Side-chain replacements in a minibinder against a toprim domain protein

The site on this toprim domain-containing protein from Actinomycetes sets nonpolar side chains beside lysines and arginines. A binder has to cover the greasy surface while leaving those positive charges with water or a polar partner.

Target sequence: MTSLVPDPALKSFLEEATARYEGDLTRSTAAVEYLKKRGLSADNAASFRLGYVESPLPGHETARGMISIPYITRAGVVTIRFRRIGDGDGPKYRSVPGDPPRIYNPNALLIPSECIAICEGEIDTITAHEAGMRAANGRAVELGVSLPAVGVAGVSAFKSYFSRCFKGYKAVFMLADGDDKGQGLEFAEKIAELVKNVRICPMPAGHDVNSYVLANGPEALLDLLEIKR

Starting binder, 81 residues: RDRDRDRDEEEEEEEEEEERDRKIEKTLDKADEKEEEALEEAESLEEVEKIKKSHFVFVIYVIIEGGIIGDGDEEIINFFN

Predicted starting complex, target first:
């Protein structure tokens, strides 16, 4: 059984893997172009230590050719998830077998704010977090509010006690995919059963958070949530 | 022969996960009790906010960083400082 916090040997391996895949990313035109098409700058990728698996370490062979997404806490890298580039035959995501459910970008919970967003996927989380926390990109950004974001990878990945992480916020925005099957709304409704002060915010039809911000800009996300500050 | 997982191993993993979840919830329940006791004794809004913030940080430590306290309540008090 995998612990929430890796033992020292695993922690060291995960850090080595994260660093290697960051390096592989800088050398992969395909991976860089994929992230750019998703609206993720080199600075965004570096901030979240995103990588690409060109030269997999032992145990990561099946993740070759995938984007690596480390889950980082104050305890360091605690796991790595992998995401497929494009429409290949393999699964869209790969996780470490037996790894417990985890909140993505959990250090966002430690940022003082009256509000927080929950996203379904890691790329959506990065997108929402950057929009809500927006650093001056060479100029000052006037925001009335900071909106940190966390992610939960899948409907069944939300442990009931995760709800305690969201106690005390005036609003918890659940950013739901606008898919045709209503799966994003269904996930959001399950979260709303567990977390108080949830505001379900479905993306317009055909969009997830990432595609909506890519199409309309980061301030459009904040407008959709009716955040005045 | 399929040895990757059998039913007995899957049941043991589920039991271990449930045990971990139970320990987490137990620790969080104790922390909630400590917060409630401290809030009843608080004498200012500033003290109330400090107690709530310390409790929240402890909750994050337990859930995210796996800081389950093993034997007692002594270290719960330290985290609320």
């Amino acid at each position: 059984m995998t612990s929430l916090v890796p033992d020292p040997a695993l922690k060291s391996f995960l850090e080595e893997a994260t660093a290697r895949y960051e390096g592989d990313l800088t050398r992969s035109t395909a991976a860089v172009e994929y992230l750019k098409k998703r609206g993720l700058s080199a600075d965004n990728a570096a901030s979240f230590r995103l990588g690409y698996v060109e030269s997999p370490l032992p145990g990561h062979e099946t993740a070759r050719g995938m984007i690596s997404i480390p889950y980082i806490t104050r305890a360091g890298v605690v796991t790595i998830r992998f995401r497929r580039i494009g429409d290949g035959d393999g699964p869209k995501y790969r996780s470490v077998p037996g790894d417990p459910p985890r909140i993505y970008n959990p250090n966002a919970l430690l940022i003082p704010s009256e509000c927080i967003a929950i996203c379904e996927g890691e790329i959506d989380t990065i997108t929402a977090h950057e929009a809500g926390m927006r650093a001056a990109n060479g100029r000052a950004v006037e925001l009335g509010v900071s909106l940190p974001a966390v992610g939960v990878a899948g409907v069944s990945a939300f442990k009931s006690y995760f709800s305690r992480c969201f106690k005390g916020y005036k609003a918890v925005f659940m950013l739901a995919d606008g898919d045709d099957k209503g799966q994003g709304l269904e996930f959001a409704e399950k979260i709303a059963e567990l977390v108080k002060n949830v505001r379900i915010c479905p993306m317009p039809a055909g969009h997830d958070v990432n595609s909506y911000v890519l199409a309309n800009g980061p301030e459009a996300l904040l407008d959709l949530l009716e955040i005045k500050r | 022969r399929d040895r990757d997982r059998d039913r007995d191993e899957e049941e043991e993993e589920e039991e271990e996960e449930e045990e971990r979840d139970r320990k987490i919830e137990k620790t969080l329940d104790k922390a909630d009790e400590k917060e409630e006791e401290a809030l009843e004794e608080a004498e200012s809004l500033e003290e109330v906010e400090k107690i709530k913030k310390s409790h929240f940080v402890f909750v994050i430590y337990v859930i995210i960083e796996g800081g389950i306290i093993g034997d007692g309540d002594e270290e719960i008090i330290n985290f609320f400082n």

Nothing here is measured: structures and effects on binding are all computed. Each design is made from the template, the best binder so far, and compared with it. Replacements are always in the binder.

Design 1. Against the template, R20→K with F56→L is predicted to lose on binding. In helix 2, F56 rests on target L109 and C165, whereas leucine reaches only target L110. In helix 1, K20 settles against target L4, which arginine only grazed. Losing the ring may loosen the nonpolar contact, though the replacements are not separated. The starting binder remains the template.

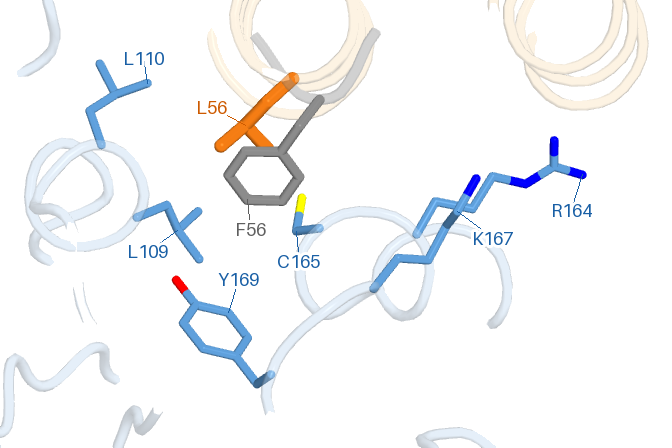
F56→L near target L109, L110 and C165, with the old side chain gray, the new one orange and target residues blue. Dashes in these pictures mark polar contacts in a single prediction; some don't hold up in repeat predictions, and the text doesn't count them.

Design 2. Relative to the template, H55→W with I69→T strengthens the modelled association. Neither old residue has a steady target contact. W55, in helix 2, now lies against target R164 and K167, and loop residue T69 hydrogen-bonds to the backbone of target T2. A broad indole suits long basic side chains, and threonine supplies a hydroxyl, so either could contribute. Both enter the template.

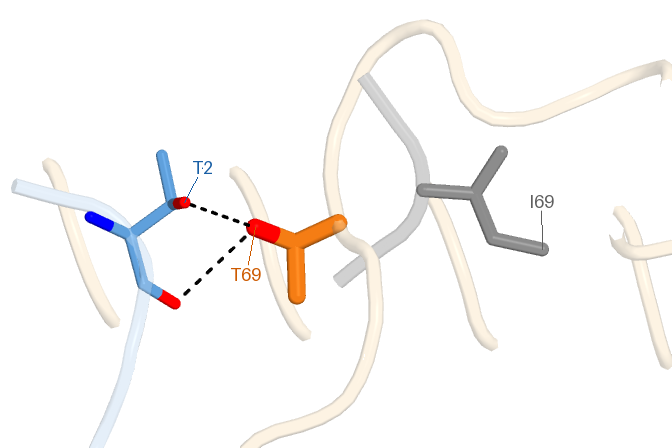
I69→T beside target T2, with the old binder laid onto the new pose.

Design 3. Introducing L45→E and T69→I is expected to leave binding intact. Position 45, in helix 2, has no steady target contact with either side chain. Isoleucine at 69 gives up the hydrogen bond and only brushes target T2 and S3. That bond seems dispensable, which points to W55 as the likelier source of the preceding gain. The template stands.

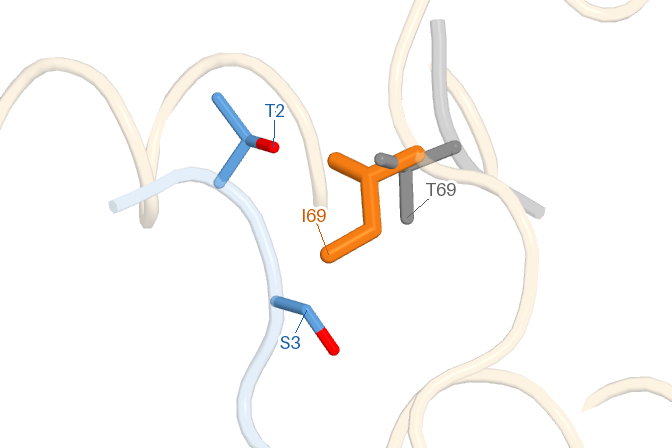
T69→I beside target T2 and S3.

Design 4. In this model, K52→F with F56→Y appears to leave the binder no better or worse at binding. F52 adds a helix 2 contact with target K167. Y56 stays on target C165 and hydrogen-bonds to the backbones of target L109 and C165. The added contacts bring no evident benefit, and neither replacement is kept.

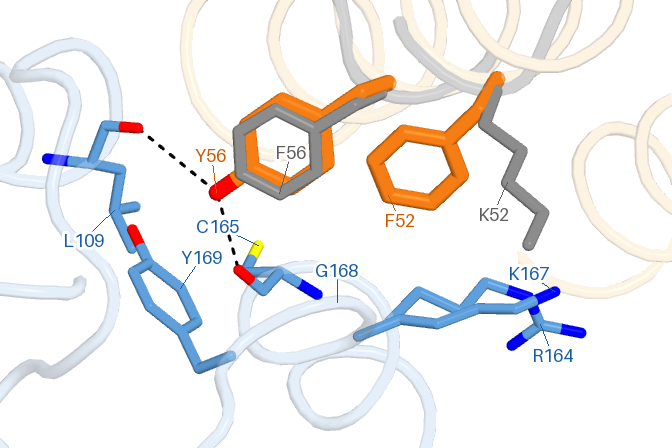
F56→Y and K52→F near target L109, C165 and K167.

Design 5. Against the template, E25→M with I63→M is predicted to lose heavily on binding. M25 in helix 1 still touches target Y161, and M63 in helix 2 still meets target Y161, F162 and C165. Elsewhere, binder W55 leaves target R164 and K167, and binder V59 leaves target C165. A longer side chain may disturb how helix 2 sits, but removing an acid near basic residues could also matter. Both are dropped.

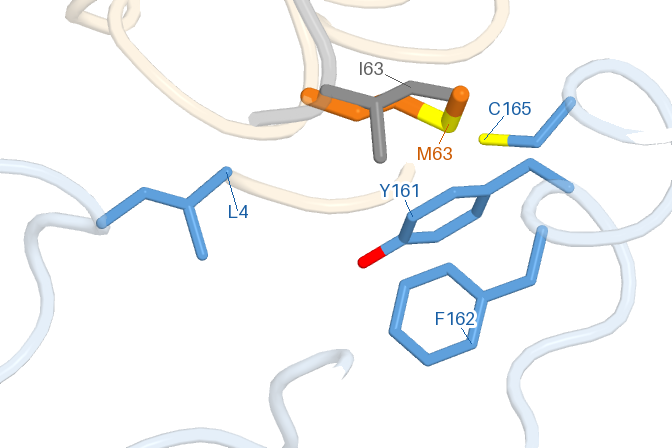
I63→M among target Y161, F162 and C165.

Design 6. Relative to the template, E17→Q with I24→L does not appreciably alter the computed association. In helix 1, Q17 trades a salt bridge to target K159 for packing against target P100 and K159. L24 holds target Y161 but releases target L4. These exchanges look tolerable, and the template is unchanged.

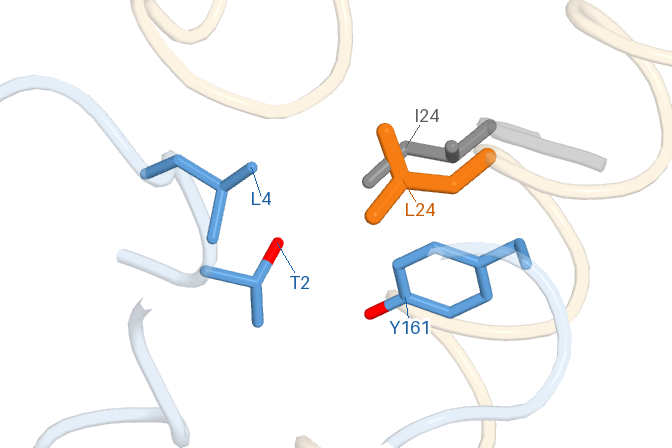
I24→L near target T2, L4 and Y161.

Design 7. Introducing K23→A and I60→L is predicted to leave binding about as it is. In helix 1, A23 meets target M1, where lysine skimmed target T2. In helix 2, L60 covers target L109, L110 and C165 as isoleucine does, suggesting that this patch accepts either branching pattern. Neither is carried forward.

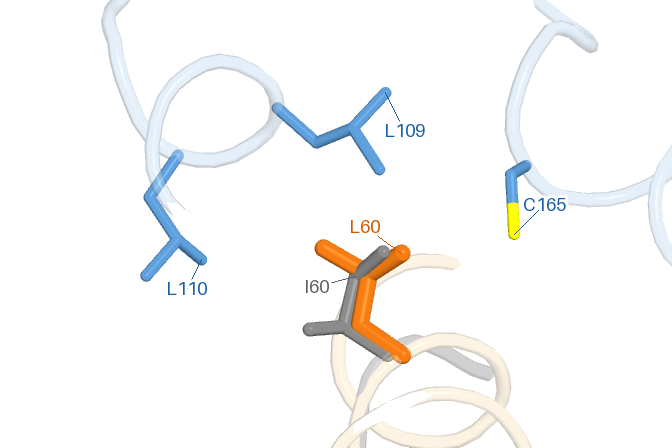
I60→L against target L109, L110 and C165.

Design 8. In this model, K23→E with E65→Y appears to make the binder neither better nor worse at binding. Position 23 still only grazes target T2. In helix 2, Y65 exchanges a salt bridge with target R74 for packing on target V5, T73 and A75 and hydrogen bonds to the backbones of target L4 and R74. Binder E35 and W55 both lose target K167, so gains and losses may cancel. The template stays.

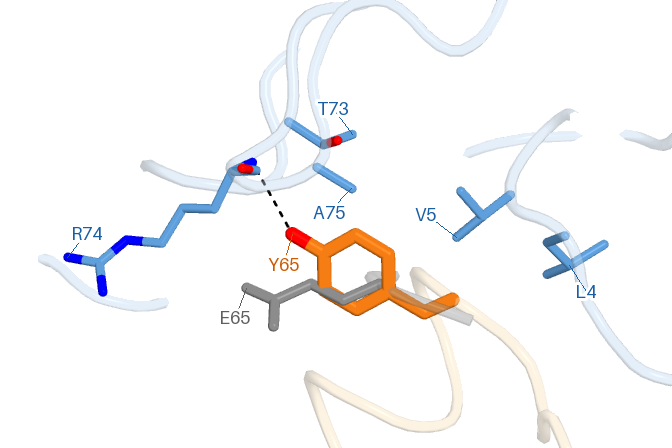
E65→Y among target L4, V5, T73, R74 and A75.

Design 9. Against the template, D32→S with I64→L loses on predicted binding. Serine cannot keep the helix 1 salt bridge from D32 to target R164. In helix 2, L64 retains target I103 and P106 but swaps target T73 and L109 for C165. Either the missing charge or the altered shape could be responsible, and both are discarded.

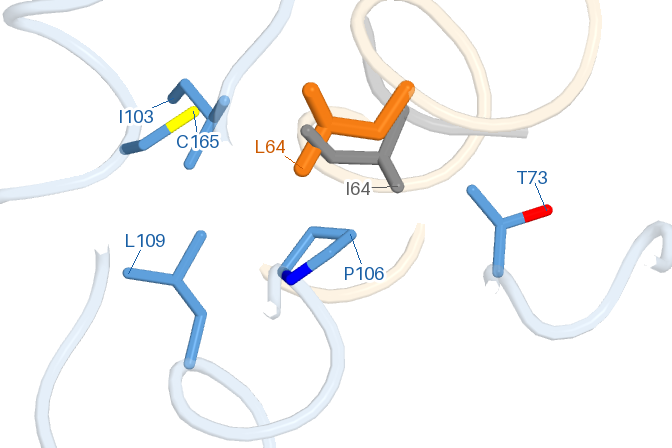
I64→L among target T73, I103, P106, L109 and C165.

Design 10. Relative to the template, E13→D with F56→L weakens the modelled association. Loop position 13 loses only a glancing contact with target G98. L56 again leaves target L109 and C165 for L110. The same rearrangement now accompanies a loss with two different companions, making leucine at 56 the probable cause. The template holds.

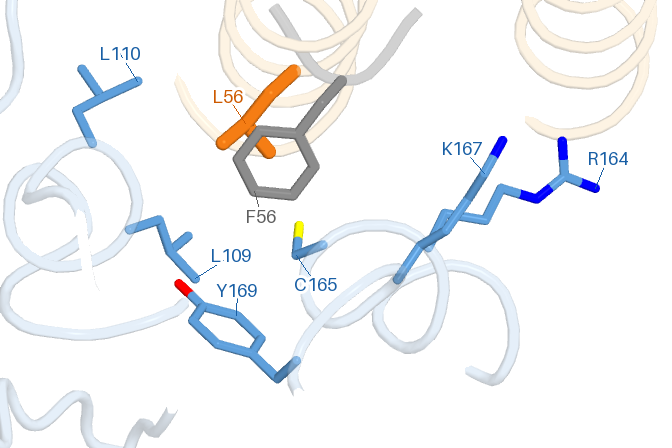
F56→L near target L109, L110 and C165.

Design 11. Introducing E25→L and I63→R is predicted to lower binding sharply. No reliable placement of the binder emerges, so new contacts cannot be read. In the template, I63 sits against target Y161, F162 and C165, where burying a charge would plausibly be costly. As in design 5, however, binder E25 is also removed from beside target Y161, so the cause is unresolved. Neither is kept.

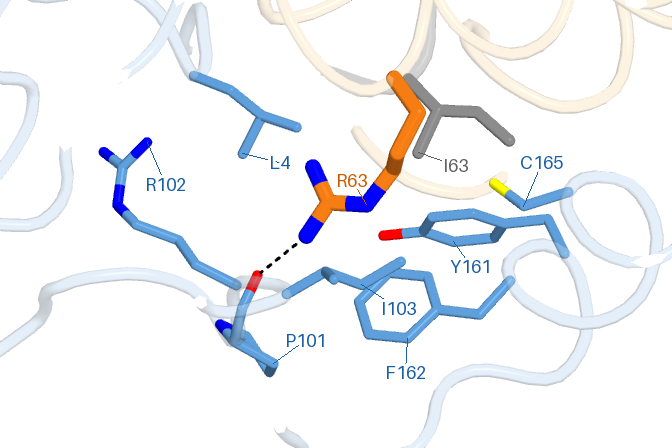
I63→R near target I103, Y161, F162 and C165.

Design 12. In this model, V59→Y with I60→V appears to leave binding level. In helix 2, Y59 keeps target R164 and trades target C165 for K167, while the shorter V60 keeps target L109 and L110 but loses C165. Binder W55 comes off target R164 and K167, so one ring may simply take over from another. The template is retained.

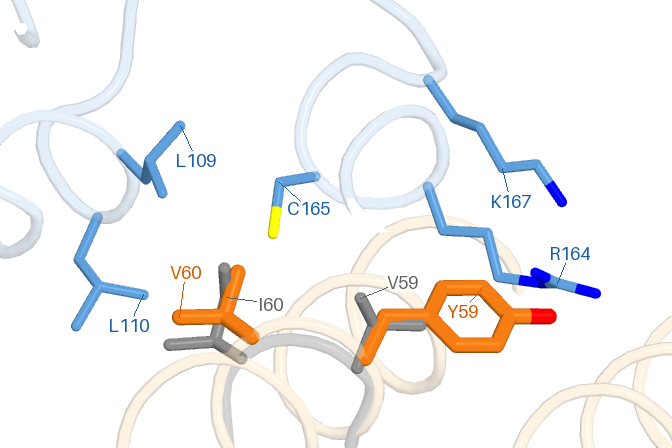
I60→V and V59→Y near target L109, L110, R164 and K167.

Design 13. Against the template, D21→S with L28→R is expected to lose on binding by a wide margin. The complex is too uncertain to assign contacts. In helix 1 of the template, D21 forms a salt bridge with target K159 and a hydrogen bond to target Y161, and L28 lies on target Y161 and R164. Removing an acid and adding a cation could each clash with this basic surface. Both are dropped.

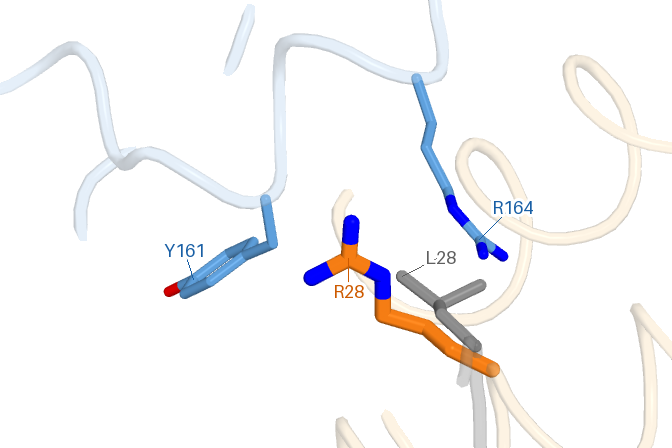
L28→R beside target Y161 and R164.

Design 14. Relative to the template, F56→H with F79→L leaves the predicted association about the same. H56 replaces packing on target L109 and C165 with a hydrogen bond to the target L109 backbone and contact with target Y169. Position 79, in helix 3, has no steady target partner before or after. A polar ring seems acceptable at 56, but the template does not change.

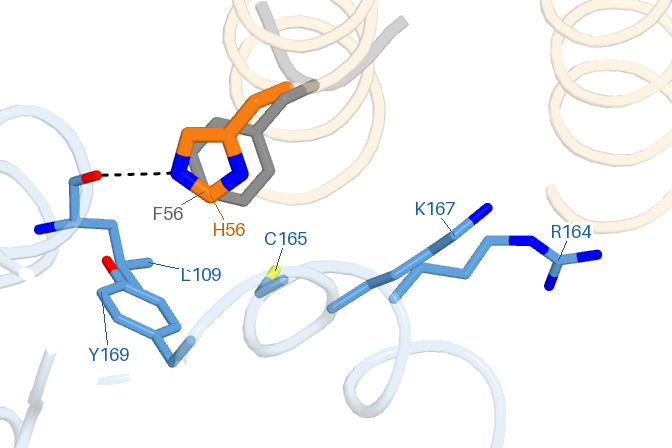
F56→H near target L109, C165 and Y169.

Design 15. Introducing F56→H and T69→I is expected to preserve binding. H56 repeats its contacts with target L109 and Y169, and I69 forfeits the hydrogen bond to target T2. This agrees with designs 3 and 14, where each appears tolerated. Neither is adopted.

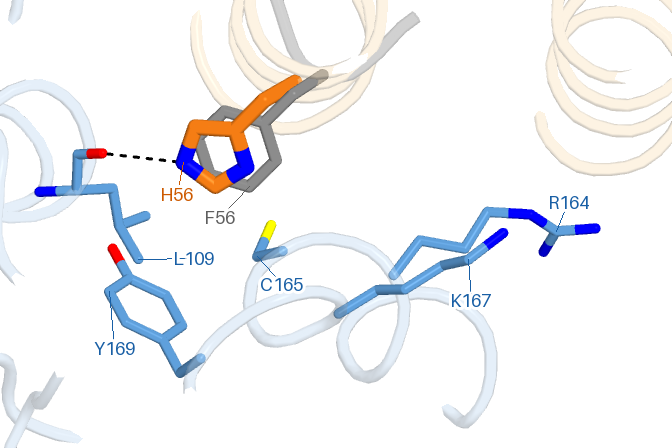
F56→H beside target L109, K167 and Y169.

Design 16. In this model, D21→W with I24→M appears to leave the binder worse at binding. W21 still touches target K159 and Y161 but makes neither the salt bridge nor the hydrogen bond. M24 keeps target Y161 and loses target L4. Together with design 13, this suggests that the carboxylate at 21 matters, although neither design isolates it. The template stands.

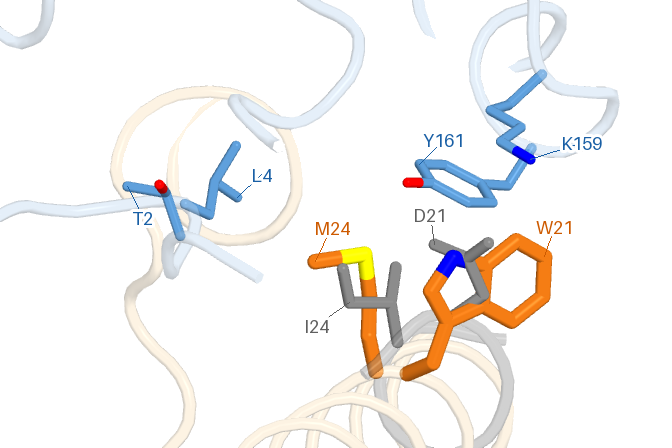
D21→W and I24→M near target L4, K159 and Y161.

Design 17. Against the template, E17→N with R20→K is predicted to tie on binding. N17 gives up the salt bridge to target K159 and hydrogen-bonds to the backbone of target G98. R20 rests on target T2, L4 and P100 in this template, and lysine keeps only T2. This tolerance of K20 further implicates L56 in design 1. Neither replacement is kept.

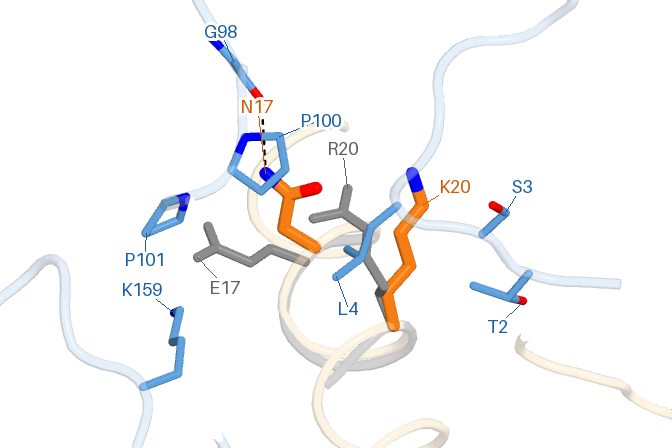
R20→K and E17→N near target T2, L4, G98, P100 and K159.

Design 18. Relative to the template, E13→D with I63→L strengthens the computed association. D13 has no steady target contact. L63 keeps target Y161 and F162 but releases C165, and the binder shifts: its E16 meets target T2, and its R20 touches target S3 and hydrogen-bonds to the target M1 backbone. Leucine may allow a better seating, but the contacts do not settle this or exclude a role for D13. Both enter the template.

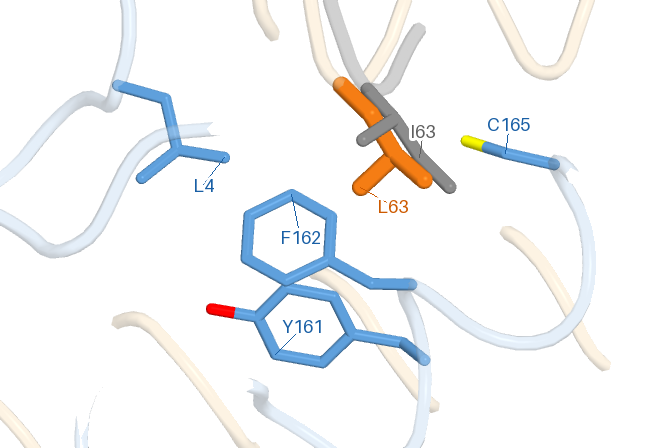
I63→L among target L4, Y161, F162 and C165.

Design 18 is the best overall, carrying E13→D, H55→W, I63→L and I69→T. It is predicted to bind better than the start, with a confidently modelled interface.

Final binder: RDRDRDRDEEEEDEEEEEERDRKIEKTLDKADEKEEEALEEAESLEEVEKIKKSWFVFVIYVLIEGGITGDGDEEIINFFN

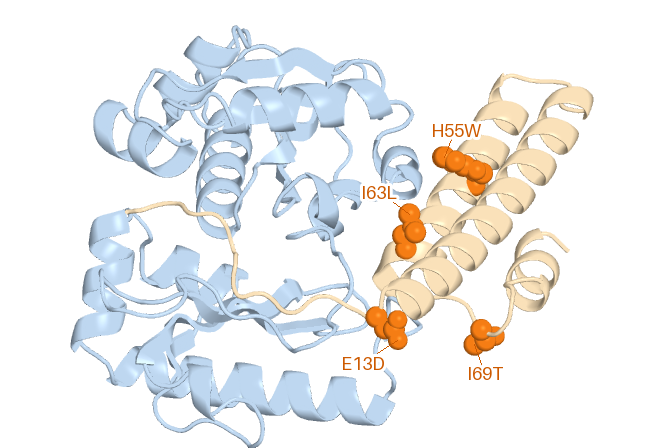
The final complex, with the target pale blue, the binder pale orange and side chains that differ from the start as orange spheres.

The predictions favor a nonpolar face on binder helix 2. That means leucine at 63 against target Y161 and F162, a branched aliphatic residue at 60 over target L109 and L110, and probably isoleucine at 64 by target T73 and P106. They also favor a ring at binder position 56, whether F, Y or H, and probably tryptophan at 55 across target R164 and K167.

On binder helix 1, they favor acids facing the target's cations, with D21 at target K159 and E25, D29 and D32 around target R164, alongside nonpolar binder residues at 24 and 28. Binder positions 17, 23, 65 and 69 appear more forgiving. The best-supported replacement to avoid is leucine at 56. Methionine or arginine at 63, arginine at 28, leucine at 64 and removal of the acids at 21, 25 or 32 also accompany weaker predicted binding, though each is seen only in combination.